Mutations in a nanobody designed against an insect ubiquitin-like domain

Target, a ubiquitin-like domain-containing protein from Neoptera: MKVTVTTLSDEIFVLDVSEDLELENFKAFCEIESGLSARDILIVHEGKPLLDGGLSLKSHGVKDGDVVILQHIQSQQPDLSEFD

Starting nanobody (VHH): QVQLQESGGGLVQAGGSLRLSCTTSGLTSLIPLVSWFRQAPGEEREFVGAIRSFSGRTDYADSVKGRFTISRDNAKNTFYLQMNSLKTEDTAVYYCAALSVDYGYRSGEYGYWGQGTQVTVSS

The two are predicted to dock like this:
Amino acid sequence: MKVTVTTLSDEIFVLDVSEDLELENFKAFCEIESGLSARDILIVHEGKPLLDGGLSLKSHGVKDGDVVILQHIQSQQPDLSEFD
Amino acid sequence: QVQLQESGGGLVQAGGSLRLSCTTSGLTSLIPLVSWFRQAPGEEREFVGAIRSFSGRTDYADSVKGRFTISRDNAKNTFYLQMNSLKTEDTAVYYCAALSVDYGYRSGEYGYWGQGTQVTVSS
């Protein structure tokens, strides 16, 4: 199964993976390619975020040739989290 | 499920060049990263460089940057380490290693290693 991964910065890569690949492991591939921590990555497919790391891409409804969007979910560093 | 085999090691004069090969087999589509390491006698294993399987982006240790180049031949399932301007301190056993998703995404641990190939640089 080939999945095209695109970012908001227009970076594109294609992963040829098993349709049974768990989302957790797919995000690990994305971390290696992008340098973004897998904890900080949101994968979006057809406008819906994929959330269950233990489910396969197929179980999330991802099909051969599909496009997913890789989003960085820590785009705003929370300065307020330091609590003065 | 991944097999790695290094080749191309040998004896070379300082200032010379050598190309190492890392041939991969098995479930290579699960390997997002291939790295080269080296270990001199009595020392800890040292990172040399890495290549990302799908983007081709490379990273190198400062000690080899500008002298060593990592490349890939997808048709041969082979990764190369081109070593130029060799120095006696480059003498080591060189290993290729593969990062597999079999260990999950939160581990930086390489799951597969070759047996190593000796590089000896004489002055």
């Amino acid at each position: 199964m080939k999945v095209t991964v695109t970012t908001l910065s227009d970076e594109i890569f294609v992963l040829d993976v098993s349709e049974d690949l768990e989302l957790e492991n797919f995000k690990a591939f994305c971390e290696i390619e992008s340098g973004l921590s897998a904890r900080d990555i949101l994968i979006v497919h057809e406008g819906k975020p994929l959330l269950d790391g233990g489910l396969s891409l197929k179980s999330h409804g991802v099909k051969d040739g599909d496009v997913v969007i890789l989003q960085h979910i820590q785009s705003q560093q929370p300065d307020l989290s330091e609590f003065d | 499920q991944v097999q790695l085999q290094e080749s191309g090691g040998g004896l070379v004069q300082a200032g010379g060049s050598l190309r190492l090969s890392c041939t991969t087999s098995g479930l290579t589509s699960l390997i997002p990263l291939v790295s080269w390491f080296r270990q001199a006698p009595g020392e800890e294993r040292e990172f040399v460089g890495a290549i990302r399987s799908f983007s081709g982006r490379t990273d190198y240790a400062d000690s080899v940057k500008g002298r060593f180049t990592i490349s890939r031949d997808n048709a041969k399932n082979t990764f190369y380490l081109q070593m130029n301007s060799l120095k006696t301190e480059d003498t080591a056993v060189y290993y290729c290693a593969a990062l597999s998703v079999d260990y999950g995404y939160r581990s930086g641990e390489y799951g597969y290693w070759g047996q190593g190939t000796q590089v000896t640089v004489s002055s």

The site centers on a helical stretch of the target, where the hydrophobic A28, F29 and I32 lie between N25 and the acidic E33, beside a strand carrying L15 and D16. Initially, binder P32, L33, R52 and L99 gather around target I32, while binder F54 rests against target L15, F29 and E33. Binder S55 hydrogen-bonds to target E33, and binder V101 and Y105 reach the N25 and A28 end of the helix.

Every structure and binding outcome here is computed, and none comes from an experiment. Numbering is sequential along each chain and follows no antibody scheme. Each candidate is compared with its parent, the best design up to that point.

With P32L/F54G/R106Y in place, predicted binding is far stronger than for the starting design. In CDR1, leucine keeps the proline's contacts with target F29 and I32 and adds A28. In CDR2, G54 gives up the phenylalanine's contacts but forms a backbone-to-backbone hydrogen bond with target D16, suggesting a closer approach to the strand. Binder R52 gains a salt bridge to target E33, binder V101 leaves target F29, and position 106 makes no lasting contact before or after. The credit cannot be divided here, and all three mutations pass into the new parent.

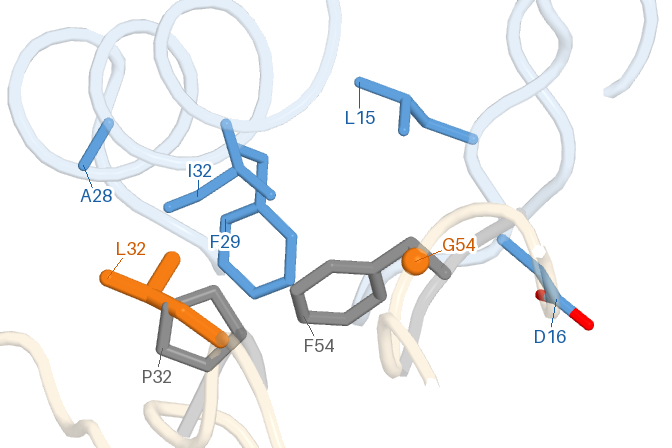
F54G and P32L near target L15, D16, A28, F29 and I32, with the old binder overlaid on the new pose, old side chains in gray, new ones in orange and target residues in blue. These views use one predicted model apiece and draw its polar contacts as dashes; only those that persist from model to model count as bonds in the text.

Put simply, S29Y/L32P/R57Q is predicted to make the binder stick less tightly. Binder Y29 settles against target S18 and L21, which serine only grazed. However, the restored proline loses target A28, and Q57 lacks the arginine's faint contact with target E33. Reduced coverage of the helix may be the cost, although the mutations are not separated. The parent stays.

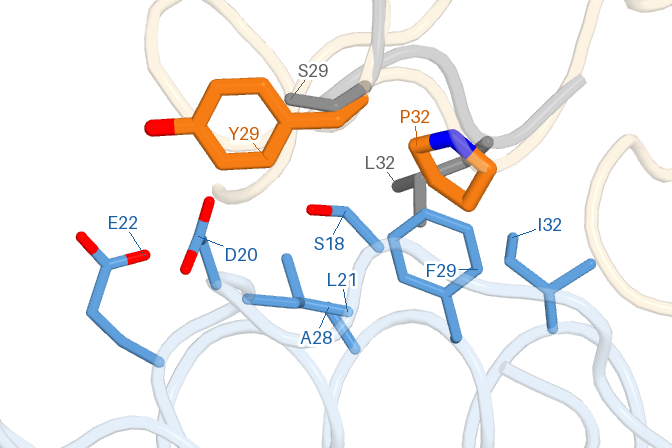
L32P and S29Y with target S18, D20, L21, E22, A28, F29 and I32.

For I31L/L32N/Y105R, the computed verdict is strongly unfavorable. No reliable pose emerges, so only the parent offers clues. There, binder I31 is peripheral, L32 covers the hydrophobic patch, and Y105 contacts target A28 and hydrogen-bonds to target E31. Placing a polar asparagine on that patch is one plausible liability.

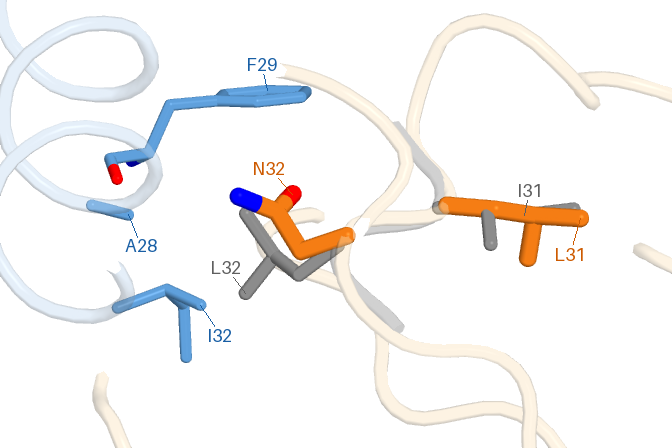
L32N and I31L overlaid on the parent's pose, near target A28, F29 and I32.

Relative to the parent, S29G/I31Y/S53R lowers predicted affinity. Binder G29 and Y31 only brush target F29, while R53 lies against it and hydrogen-bonds to the backbone of target D16. Despite a few other new contacts, binder G54 loses its bond to target D16 and binder R52 loses its salt bridge. The long arginine may shift CDR2 into a poorer position.

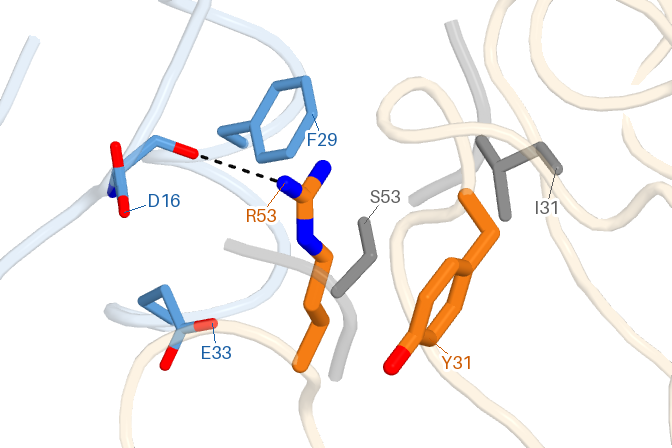
S53R and I31Y with target D16, F29 and E33.

L30F/R52N/S53T gives a much looser modelled hold, and the binder cannot be placed reliably. In the parent, binder L30 touches target N25, S53 is marginal, and R52 engages both I32 and E33 of the target. A short, neutral asparagine cannot reproduce that salt bridge, which may contribute.

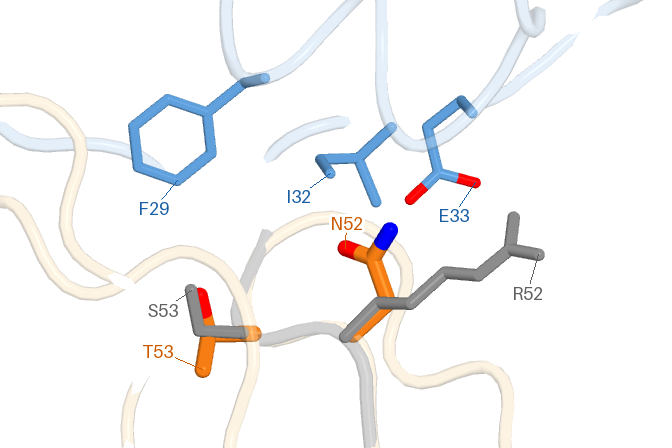
R52N and S53T overlaid on the parent's pose, near target F29, I32 and E33.

With Y103S in place, predicted binding is about the same as for the parent. Neither side chain at this CDR3 position has a persistent contact with the target, so the ring appears dispensable. The mutation is not retained.

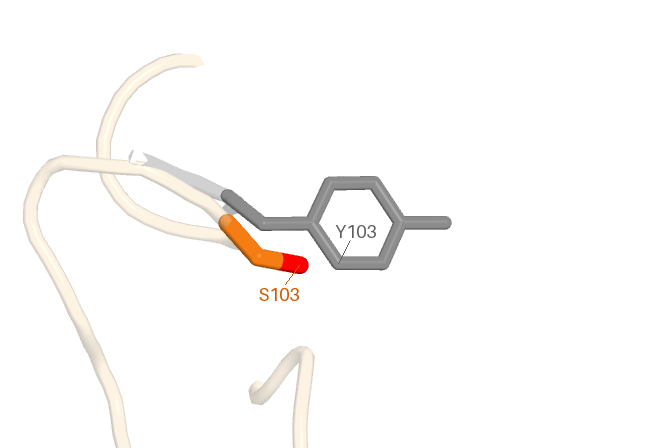
Y103S, with no target residue close enough to show.

S53T alone is predicted to make the binder stick more tightly. Threonine, like serine, only skims target D16 and F29, but binder K76, in the framework, now forms a salt bridge with D16. The branched side chain may steady the loop and help this approach indirectly. The candidate becomes the parent, and it shows that S53T was unlikely to be the problem in L30F/R52N/S53T.

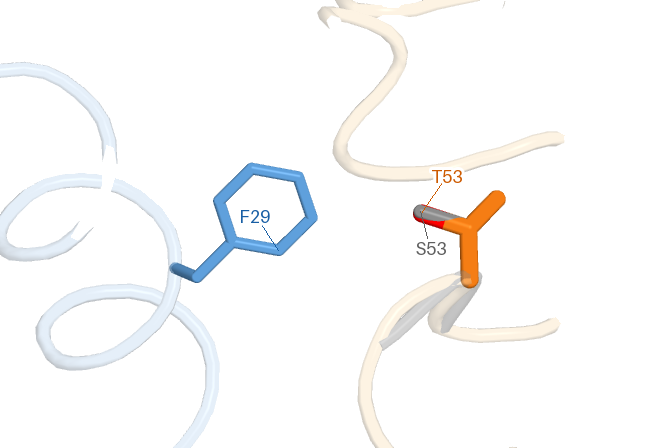
S53T beside target F29.

For G54F, the computed verdict is strongly unfavorable. The ring contacts target L15, D16, V17 and F29, yet target D16 loses both its backbone bond to binder residue 54 and its salt bridge to binder K76. Bulk here seems to hold the loop off the strand, at a price that extra hydrophobic contact does not repay. This reversal suggests that F54G contributed to the first gain.

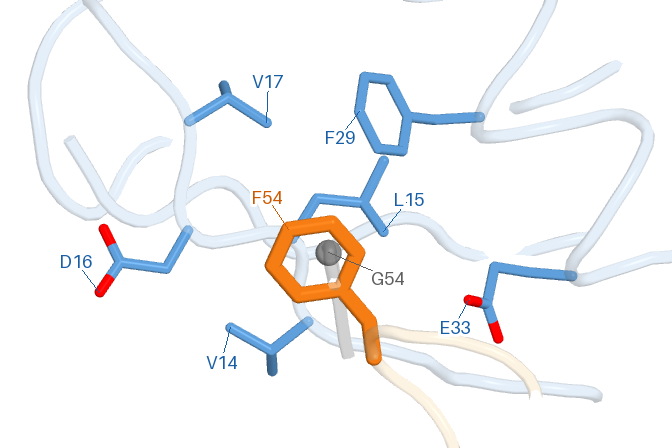
G54F among target V14, L15, D16, V17, F29 and E33.

Against the same parent, G54Y sharply lowers predicted affinity. No dependable pose is available, but the result fits the idea that an aromatic ring obstructs backbone pairing with target D16.

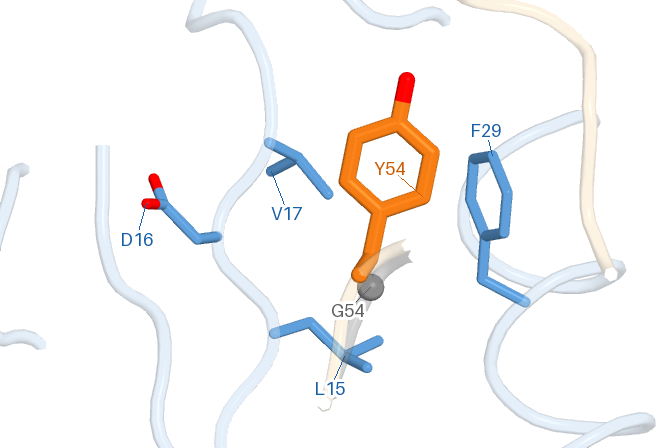
G54Y near target L15, D16, V17 and F29.

G54A leaves the modelled hold neither tighter nor looser. Alanine preserves the backbone bond to target D16 and adds contact with target L15 and F29, while binder R57 gains a salt bridge to target E33. The position therefore appears to need a small residue, though not strictly glycine. The parent keeps G54.

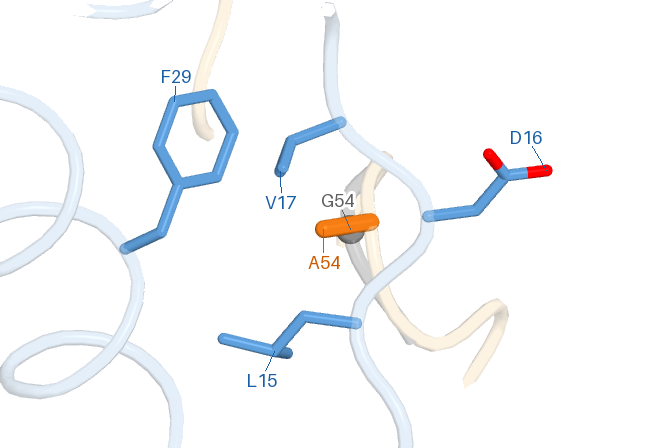
G54A near target L15, D16, V17 and F29.

With G54Y/S55R/Y105H in place, predicted binding is far weaker, and the pose is uncertain. The mutations replace binder residues that hydrogen-bond to target D16, E33 and E31, respectively. Since G54Y is already very damaging alone, little can be concluded about the other two.

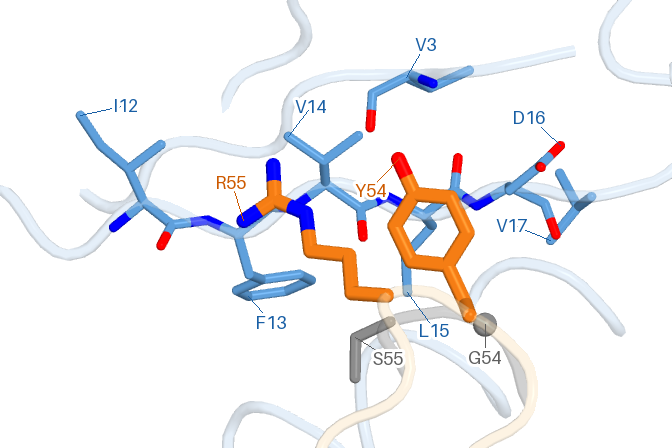
G54Y and S55R overlaid on the parent's pose, near target V3 and the stretch from I12 to V17.

S29Y/Y105H is predicted to make the binder stick more tightly. Binder Y29 lays its ring against target S18 and L21 and hydrogen-bonds to target E22, extending the interface beyond the serine's reach. Binder H105 loses the tyrosine's contacts with target A28 and E31, but CDR3 compensates: Y106 takes up A28, V101 meets target N25, and the G104 backbone hydrogen-bonds to N25. Neither mutation is isolated, and both enter the new parent. Each appeared earlier in a poorer candidate, so a combination can conceal an acceptable mutation.

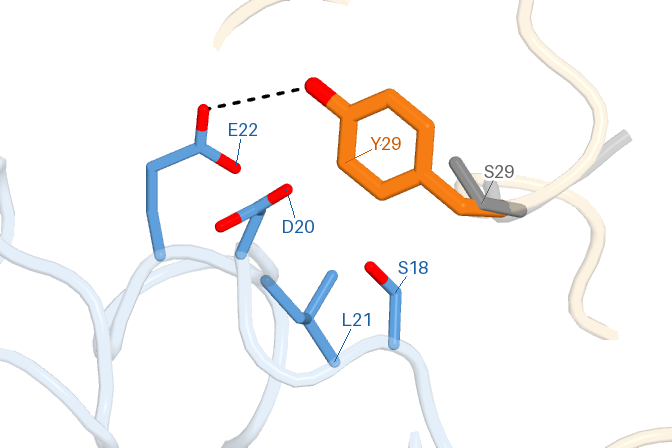
S29Y with target S18, D20, L21 and E22.

For R52H, the computed verdict is unfavorable. Histidine still touches target I32, but only hydrogen-bonds to target E33, where arginine formed a salt bridge. A shorter, mostly uncharged side chain is probably a poorer partner for this glutamate. The parent stays.

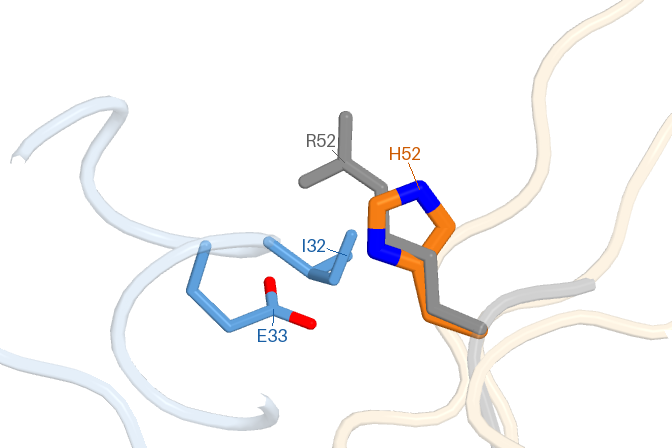
R52H with target I32 and E33.

Relative to the parent, R57P/Y106L greatly lowers predicted affinity and yields no trustworthy pose. In this parent, binder R57 forms a salt bridge with target E33, while binder Y106 contacts target A28 and hydrogen-bonds to target E31. Neither replacement can supply those polar interactions, and proline may also distort CDR2. Either mutation could be responsible.

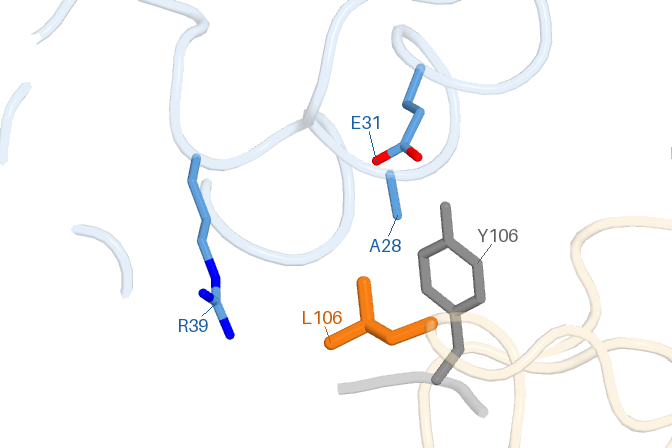
Y106L overlaid on the parent's pose, near target A28, E31 and R39.

I31V/G54N/G104L gives a much looser modelled hold, again without a reliable placement. Binder I31 is marginal in the parent, but both glycines bond through their backbones, G54 to target D16 and G104 to target N25. Larger side chains may prevent either close approach.

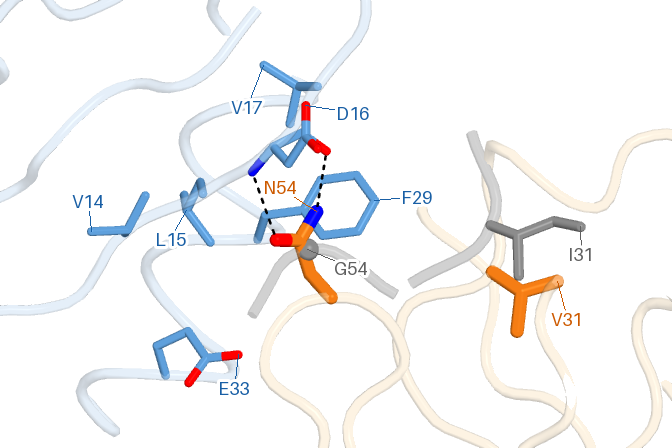
G54N and I31V near target V14, L15, D16, V17, F29 and E33.

With Y103F in place, predicted binding is about the same as for the parent. The tyrosine only grazes target E24 and N25, and phenylalanine makes no sustained contact, so the hydroxyl seems to contribute little. The mutation is not retained.

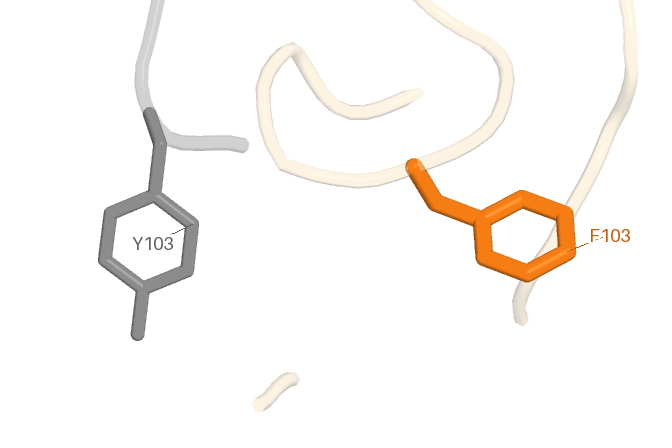
Y103F with the old binder overlaid on the new pose and no target residue close enough to show.

The best design overall carries S29Y/P32L/S53T/F54G/Y105H/R106Y. Its interface is modelled with confidence, and its predicted binding is far stronger than that of the starting nanobody.

Final nanobody: QVQLQESGGGLVQAGGSLRLSCTTSGLTYLILLVSWFRQAPGEEREFVGAIRTGSGRTDYADSVKGRFTISRDNAKNTFYLQMNSLKTEDTAVYYCAALSVDYGHYSGEYGYWGQGTQVTVSS

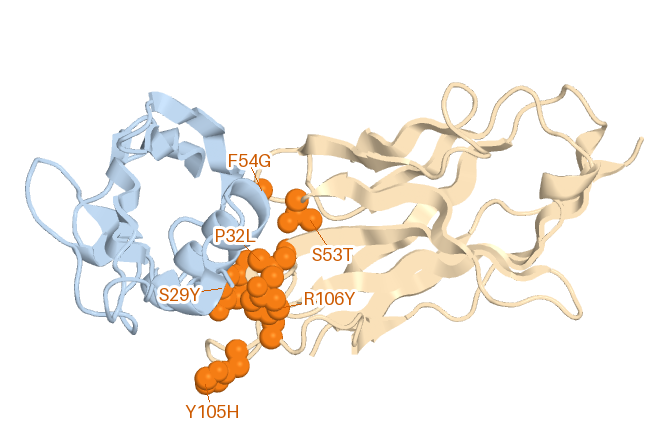
The final complex, with the target in pale blue, the binder in pale orange and side chains that differ from the start as orange spheres.

Against this target, the predictions favor a hydrophobic center with polar anchors around it. Leucine at binder position 32 covers target A28, F29 and I32, while binder R52, accompanied by S55 and R57, engages target E33. Glycine or alanine at binder position 54 allows backbone pairing with target D16, and threonine at 53 brings a salt bridge from binder K76 to the same aspartate. With less individual evidence, the models favor binder tyrosines at 29, facing target S18, L21 and E22, and at 106, facing target A28 and E31, with binder L30, V101 and G104 around target N25. Binder position 103 tolerates both replacements tried. The clearest things to avoid are an aromatic ring at binder position 54 and loss of the arginine at 52. Combined mutations also argue for caution with proline or a polar residue at 32, a long side chain at 53, and replacement of R57, G104 or Y106.